Side-chain swaps in a minibinder against a Paenibacillaceae phosphatase-domain protein

The target is a phosphotyrosine protein phosphatase I domain-containing protein from Paenibacillaceae.

Target sequence: MRILFVCTGNTCRSPMAEAFLRELSAERGLRLEVRSAGVSTVDGLPVSRHALQVLENNGIAHKGSSTPASGGLLQWADLVLTMTSSHKQALLRYWPEASGKVHTLKEYASPGQDGAAGELDRHYSERMIAQSLGRGPDDALERRIRELERQLPHPDIADPYGGSYEDYARCAEEIREALSSLLERPEFQAGPSGEGQG

Starting binder sequence: SEARDRRSLDTKLNVVARLLVDLIDATRVAEVDKIYSDLQAVGEALRGLREQAAGSRRLVDEIDEALRKVEELLEKAAAKRRELARAAGQ

Structure prediction before any mutation:
């Protein structure tokens, strides 16, 4: 399975997600091909020093540099996992046909609440559309959003950029938790498949 | 200012892209009707922005492209609505 993580610059969140999932995949004998990209970046920027330090403190050596998201990477991926809903919207602005394989990491990691998650996504979309069109706040919509947010994890992993090492470490813990839940999904429980062992 | 108008255009392009995703995913007539209404509203907002940005040829060209996309999506939404209504009630 080919997995693409996406954030803004591909120097903070998505490199950590890539590195953690690659390590977890190796530990569990999974056959995951993992990459990351950014929706607003250029090729070749270094991974953040704090992100590298977090990975080193978790025993993970990571080499790599930023890569812009592209149609080729989206075609390569079987699953695209974004750090935030805004990243998802940015990808689908240019590649709307990829909607079936693009999800936020935290949303996808929480599969037992798909109905509530789908409703919340539609409400976020409705709010964004209303704000963009100059419509005033809708109290009933905001109440329903708050109700659903209590039932579901917040879909976004906060940007640690410009923060301390501790901000990056908290971000990394959130990513690791989401990845542990992700790997509980049935498509990742097929470790004894045996294909390609030879 | 041109910078403000460009940010406003970017916001509206995000709306258009989201409405296309919603249209692809829609399975009910009511969902398509809501999408159609919002496509009409963003089209009106784009026409208003076009008037505001009339001094920028580049912005006007980009807005005209967005308006063509909105018209395409309105046609697709109408077609999908007919398909879904046929399946549900015919």
């Amino acid at each position: 399975m080919r997995i693409l993580f996406v954030c803004t610059g591909n120097t903070c969140r998505s490199p950590m997600a890539e590195a953690f999932l690659r390590e977890l995949s190796a530990e569990r004998g999974l056959r995951l091909e993992v990459r990351s990209a950014g929706v607003s970046t250029v090729d070749g920027l270094p991974v953040s020093r704090h992100a590298l330090q977090v990975l080193e403190n978790n025993g993970i050596a990571h080499k790599g540099s930023s890569t812009p998201a592209s149609g080729g990477l989206l075609q390569w991926a079987d699953l695209v996992l974004t750090m935030t809903s805004s990243h998802k919207q940015a990808l689908l602005r240019y590649w709307p046909e990829a909607s079936g394989k693009v999800h936020t990491l935290k949303e996808y990691a929480s599969p037992g609440q798909d109905g509530a998650a789908g409703e919340l996504d539609r409400h976020y979309s409705e709010r964004m559309i209303a704000q963009s069109l100059g419509r005033g706040p809708d109290d009933a919509l905001e109440r329903r959003i708050r109700e659903l947010e209590r039932q579901l994890p917040h879909p976004d992993i906060a940007d640690p950029y410009g923060g301390s090492y501790e901000d990056y470490a908290r971000c990394a813990e959130e990513i690791r938790e989401a990845l542990s839940s992700l790997l509980e999904r049935p498509e990742f429980q097929a470790g004894p498949s045996g294909e390609g062992q030879g | 200012s041109e910078a403000r108008d460009r940010r406003s255009l970017d916001t509206k392009l995000n709306v258009v892209a989201r409405l296309l995703v919603d249209l692809i995913d829609a399975t009910r007539v009511a969902e398509v009707d809501k999408i159609y209404s919002d496509l009409q509203a963003v089209g009106e907002a784009l026409r208003g922005l076009r008037e505001q940005a009339a001094g920028s040829r580049r912005l006007v060209d980009e807005i005209d492209e967005a308006l063509r996309k909105v018209e395409e999506l309105l046609e697709k939404a109408a077609a999908k609505r007919r398909e879904l209504a046929r399946a549900a009630g015919q």

All structures and outcomes described here are computed predictions, plausible but unconfirmed by experiment.

Variant 1. Predicted affinity for the target after R18H is greatly reduced. In the starting design, R18 on the binder's first helix forms a salt bridge with target D121, hydrogen-bonds to target S125, and rests against that serine and target M128. With histidine, the binder cannot be placed reliably, so there are no new contacts to interpret. The starting sequence remains the working design.

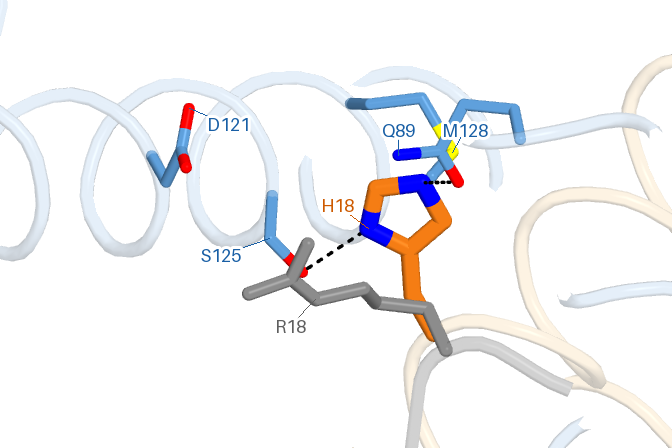
R18H near target D121, S125 and M128, with the old side chain gray, the new one orange and target residues blue. The close-ups each come from a single predicted structure, whose polar contacts are dashed; the description keeps to bonds found in a majority of the models.

Variant 2. If L20H is tested, it should come out ahead of the working design. Both leucine and histidine at this first-helix position lie against target P96, so the contacts do not explain the gain. A polar ring may simply suit a spot beside the target's acidic E97 better than leucine does. H20 is carried forward.

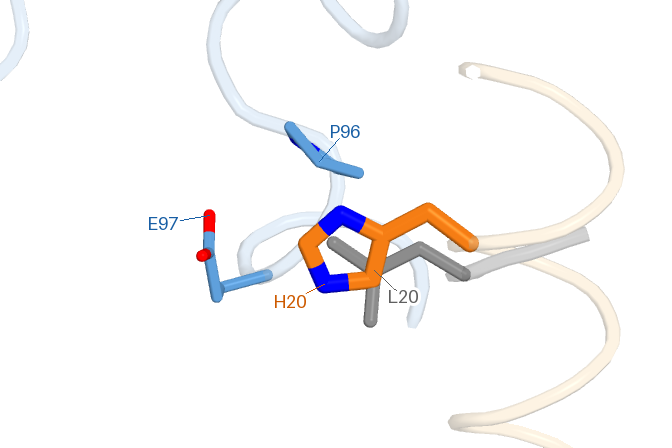
L20H beside target P96 and E97.

Variant 3. Next is R18M, with predicted affinity maintained. Methionine keeps the packing against target S125 and M128 but gives up arginine's salt bridge and hydrogen bond. This suggests that those polar links bring little net benefit, perhaps because the groups must shed water to form them. The working design keeps R18.

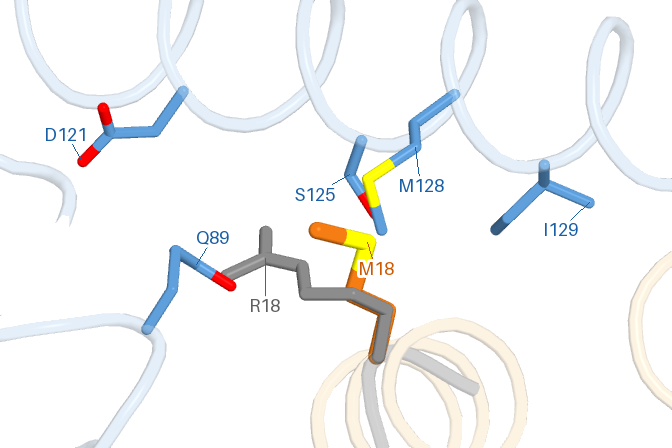
R18M among target D121, S125, M128 and I129.

Variant 4. Modelled affinity after N14Y stands far below that of the working design. Binder N14, on the first helix, only grazes target Q89, R93 and M128 at this stage. Tyrosine hydrogen-bonds to that glutamine and presses against both it and the methionine. These added contacts do not account for the loss, though the large ring may be hard to accommodate. The swap is dropped.

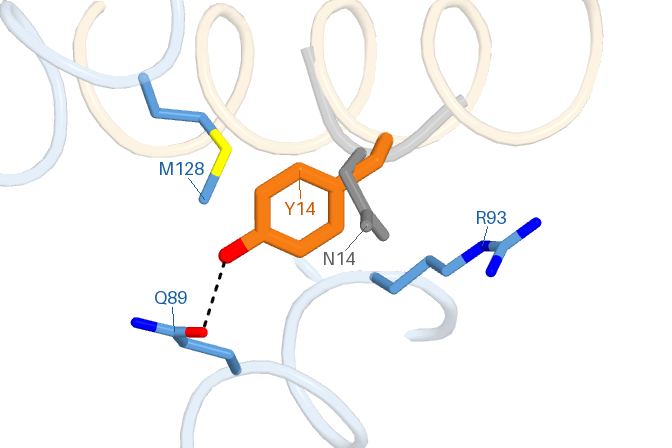
N14Y with target Q89, R93 and M128.

Variant 5. Computed affinity after V21Y is sharply reduced. Binder V21, on the first helix, nestles against target L92, P96 and S99, whereas the tyrosine variant finds no dependable placement. A patch that fits a compact valine probably has too little room for an aromatic ring. V21 stays.

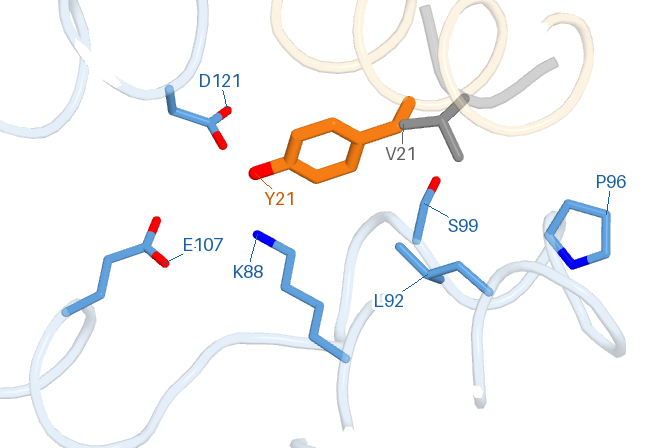
V21Y near target L92, P96 and S99.

Variant 6. In a test, N14L would be expected to fall behind the working design. Leucine turns asparagine's glancing contacts with target R93 and M128 into closer packing, but binder D10 loses its salt bridge to that same arginine. The new packing may be worth less than the lost charge pair, a reminder to look beyond the swapped residue. N14 is retained.

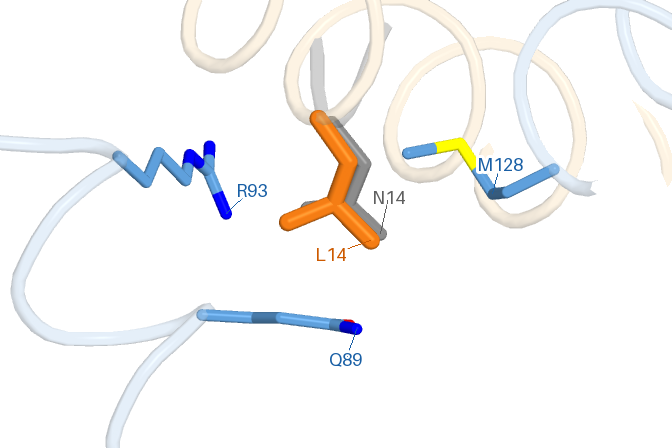
N14L with target Q89, R93 and M128.

Variant 7. The swap is R18A, and predicted affinity improves. Alanine gives up arginine's contacts with target D121, S125 and M128 and instead touches target I129. A small side chain may let the helices settle together, and alanine also favors helix formation. That reading fits flexible methionine being neutral here and rigid histidine faring badly. A18 joins the working design.

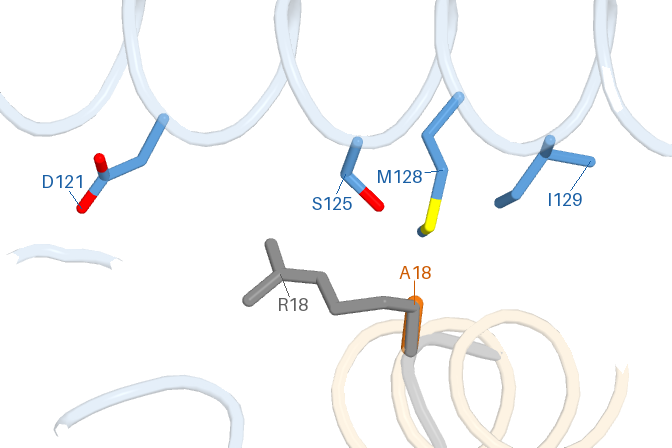
R18A among target D121, S125, M128 and I129.

Variant 8. Expected affinity after K34E stands below that of the working design. Binder K34, on the second helix, lies close to target R135, so reversing its charge could in principle turn repulsion into attraction. Yet glutamate makes no lasting contact with the target, while binder N14 gains packing against target M128. These changes leave the decline unexplained, and K34 stays.

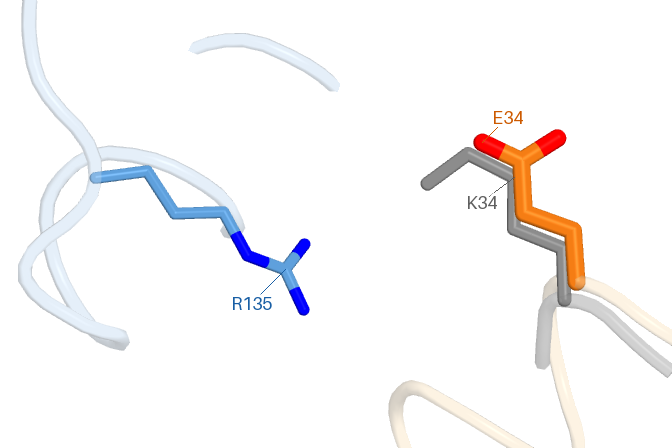
K34E and target R135.

Variant 9. Modelled affinity after V15I is much reduced. Binder V15, on the first helix, sits against target I129. Isoleucine keeps that contact and reaches target S132, but binder D38 and V42 on the second helix both lose their packing against target L133. One extra carbon may be enough to shift the other helix away. The swap is not kept.

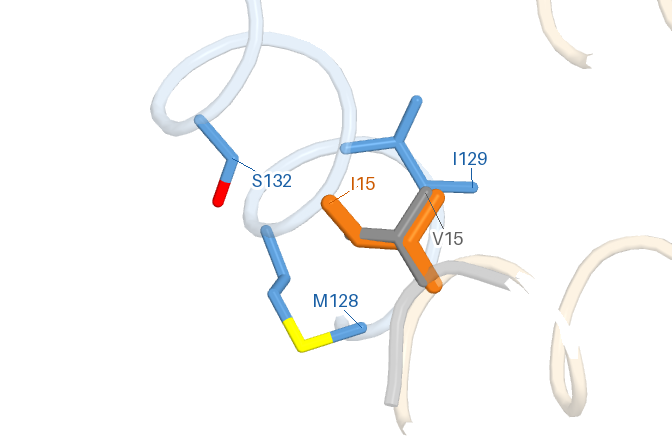
V15I beside target M128, I129 and S132.

Variant 10. If A45K is tested, it is predicted to outperform the working design. Binder A45, on the second helix, has no consistent contact with the target, while lysine reaches target L133. Since the partner is a leucine, the gain plausibly comes from the hydrocarbon stretch of lysine's side chain. K45 is carried forward.

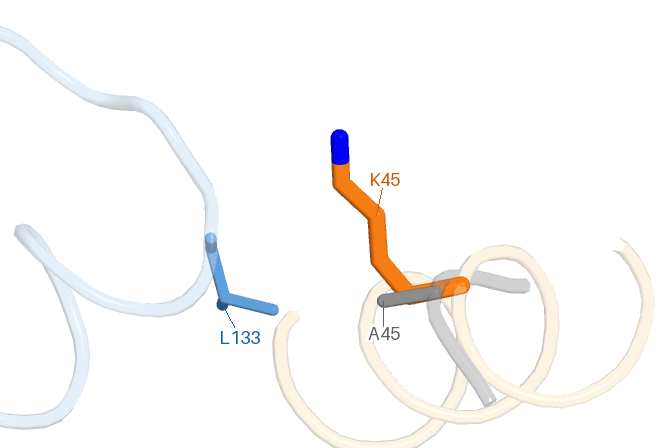
A45K and target L133.

Variant 11. With D22L, computed affinity improves. Binder D22, on the first helix, by now only brushes target S125 and I129. Leucine lies against target R122, although binder V42 loses its contact with target L133. Replacing a poorly paired charge with nonpolar packing probably outweighs that loss, since arginine also offers a hydrocarbon stem. L22 enters the working design.

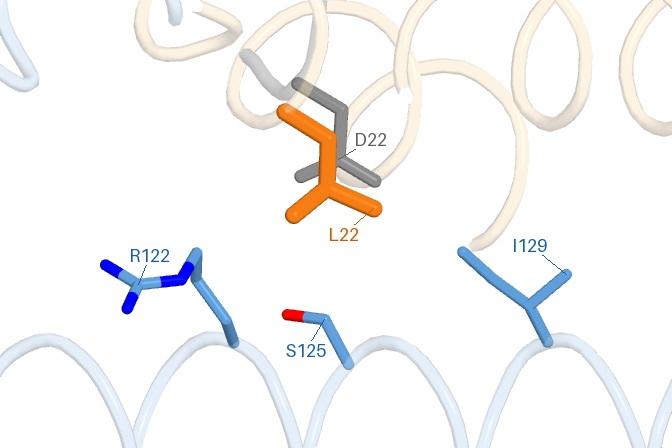
D22L near target R122, S125 and I129.

Variant 12. Predicted affinity after D38E stands far below that of the working design. Binder D38 fits against target I129 and L133 while forming a salt bridge with target R135. Glutamate has the same charge, yet no trustworthy bound arrangement emerges for it. The likely inference is that side-chain length matters here, and D38 stays.

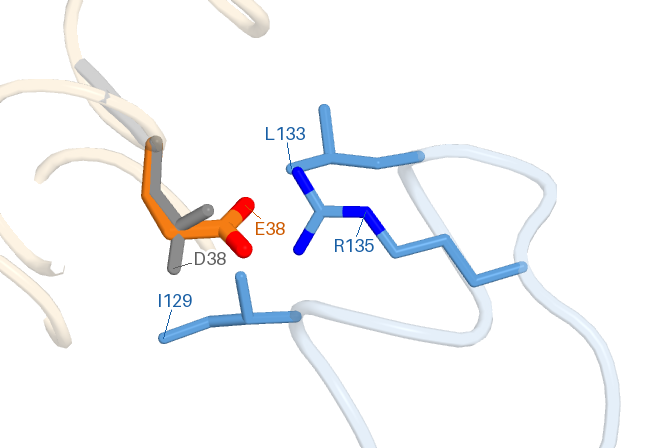
D38E overlaid on the earlier design's pose, with target I129, L133 and R135.

Variant 13. Expected affinity after V21Y, now made in the updated working design, is greatly reduced. This time the binder can be placed, and tyrosine meets target L92, P96 and S99 just as valine does. The partners alone do not explain the loss, but crowding would fit both tyrosine results. The swap is again dropped.

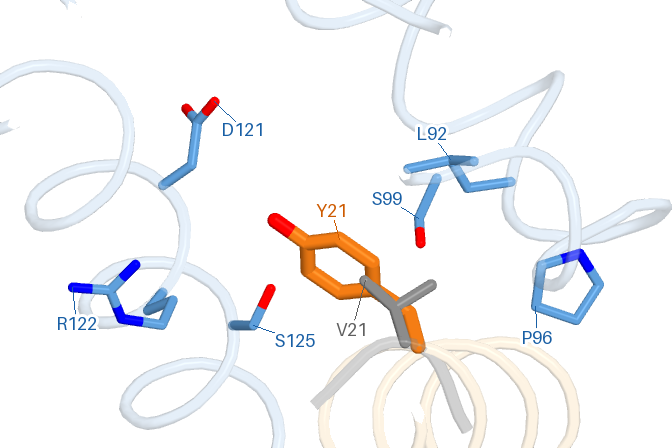
V21Y with target L92, P96, S99 and R122.

Variant 14. If tested, L19V should come out about level with the working design. Both side chains at this first-helix position contact target I129, so a shorter hydrophobic residue appears to be enough. The working design keeps L19.

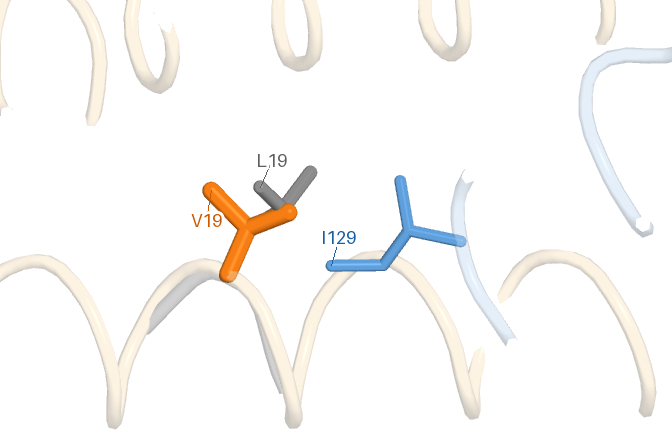
L19V beside target I129.

Variant 15. Next comes N14D, and modelled affinity is maintained. In the current working design, binder N14 hydrogen-bonds to target R93. Aspartate makes this a salt bridge and adds packing against target M128, but the cost of partly burying a charge may cancel the benefit. N14 stays.

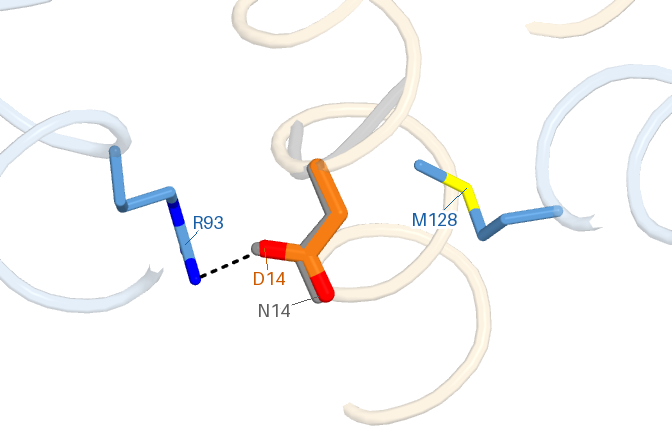
N14D with target R93 and M128.

Variant 16. Computed affinity after K45F stands roughly level with that of the working design. Phenylalanine does not hold lysine's contact with target L133, while binder K12 gains hydrogen bonding to target S132, including its backbone. The loss and the gain may offset each other. K45 is retained.

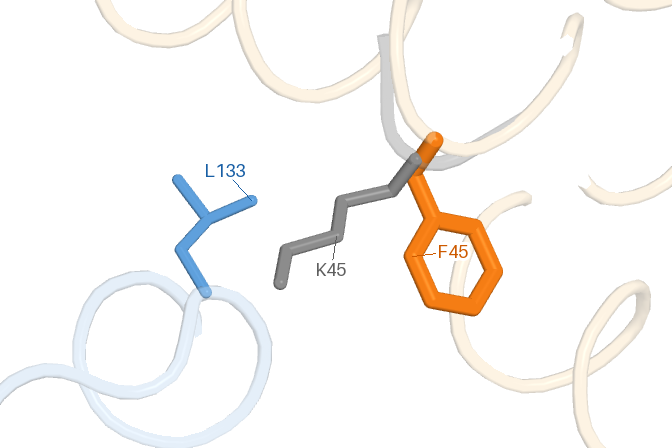
K45F and target L133.

Variant 17. Predicted affinity after V21A is steeply reduced. Alanine loses valine's contact with target L92 and only skims target P96 and S99. Taken with the tyrosine variants, this suggests a patch that alanine underfills and tyrosine overfills. V21 stays.

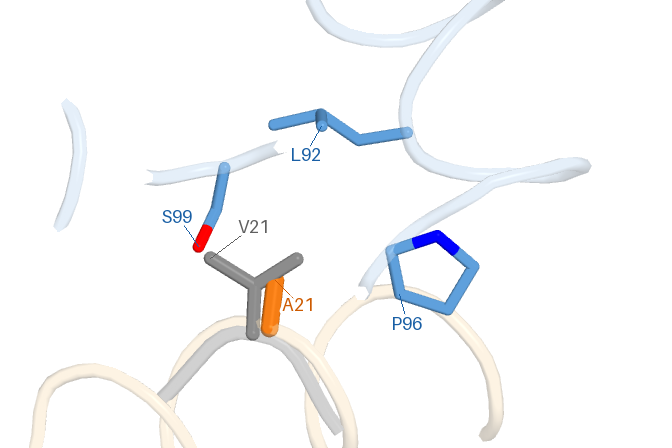
V21A near target L92, P96 and S99.

The best design overall carries L20H, R18A, A45K and D22L. It is predicted to bind far better than the starting design, and its interface is modelled with confidence.

Final binder sequence: SEARDRRSLDTKLNVVAALHVLLIDATRVAEVDKIYSDLQAVGEKLRGLREQAAGSRRLVDEIDEALRKVEELLEKAAAKRRELARAAGQ

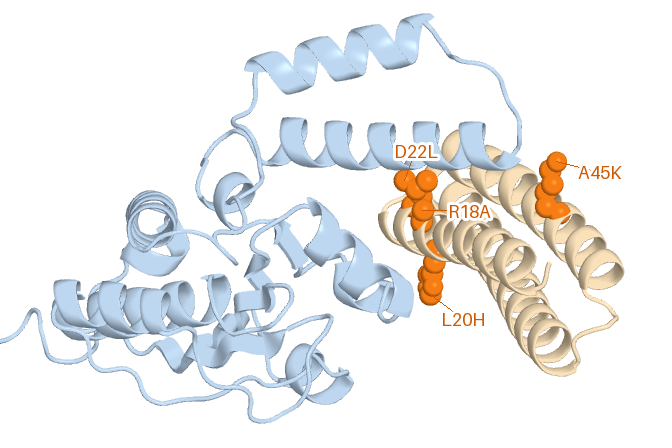
The final complex, with the target pale blue, the binder pale orange and side chains that differ from the start as orange spheres.

The predictions favor a first helix with closely sized side chains: valine at binder position 21 for target L92, P96 and S99, and valine at 15, alanine at 18 and leucine or valine at 19 around target I129. They prefer histidine at binder position 20, beside target P96 and E97, and leucine at 22, against target R122. Around target R93, they favor keeping the salt bridge from binder D10 and a small polar residue, asparagine or aspartate, at binder position 14, with binder L13 and A17 supplying packing.

On the second helix, the predictions favor aspartate at binder position 38, paired with target R135, and lysine over alanine at 45, where it joins binder A41 against target L133. Phenylalanine at 45 does about as well without that contact. In the binder, they argue against leucine or tyrosine at 14, histidine at 18, a much larger or smaller residue at 21, glutamate at 34, and even the one-carbon extensions to isoleucine at 15 and glutamate at 38.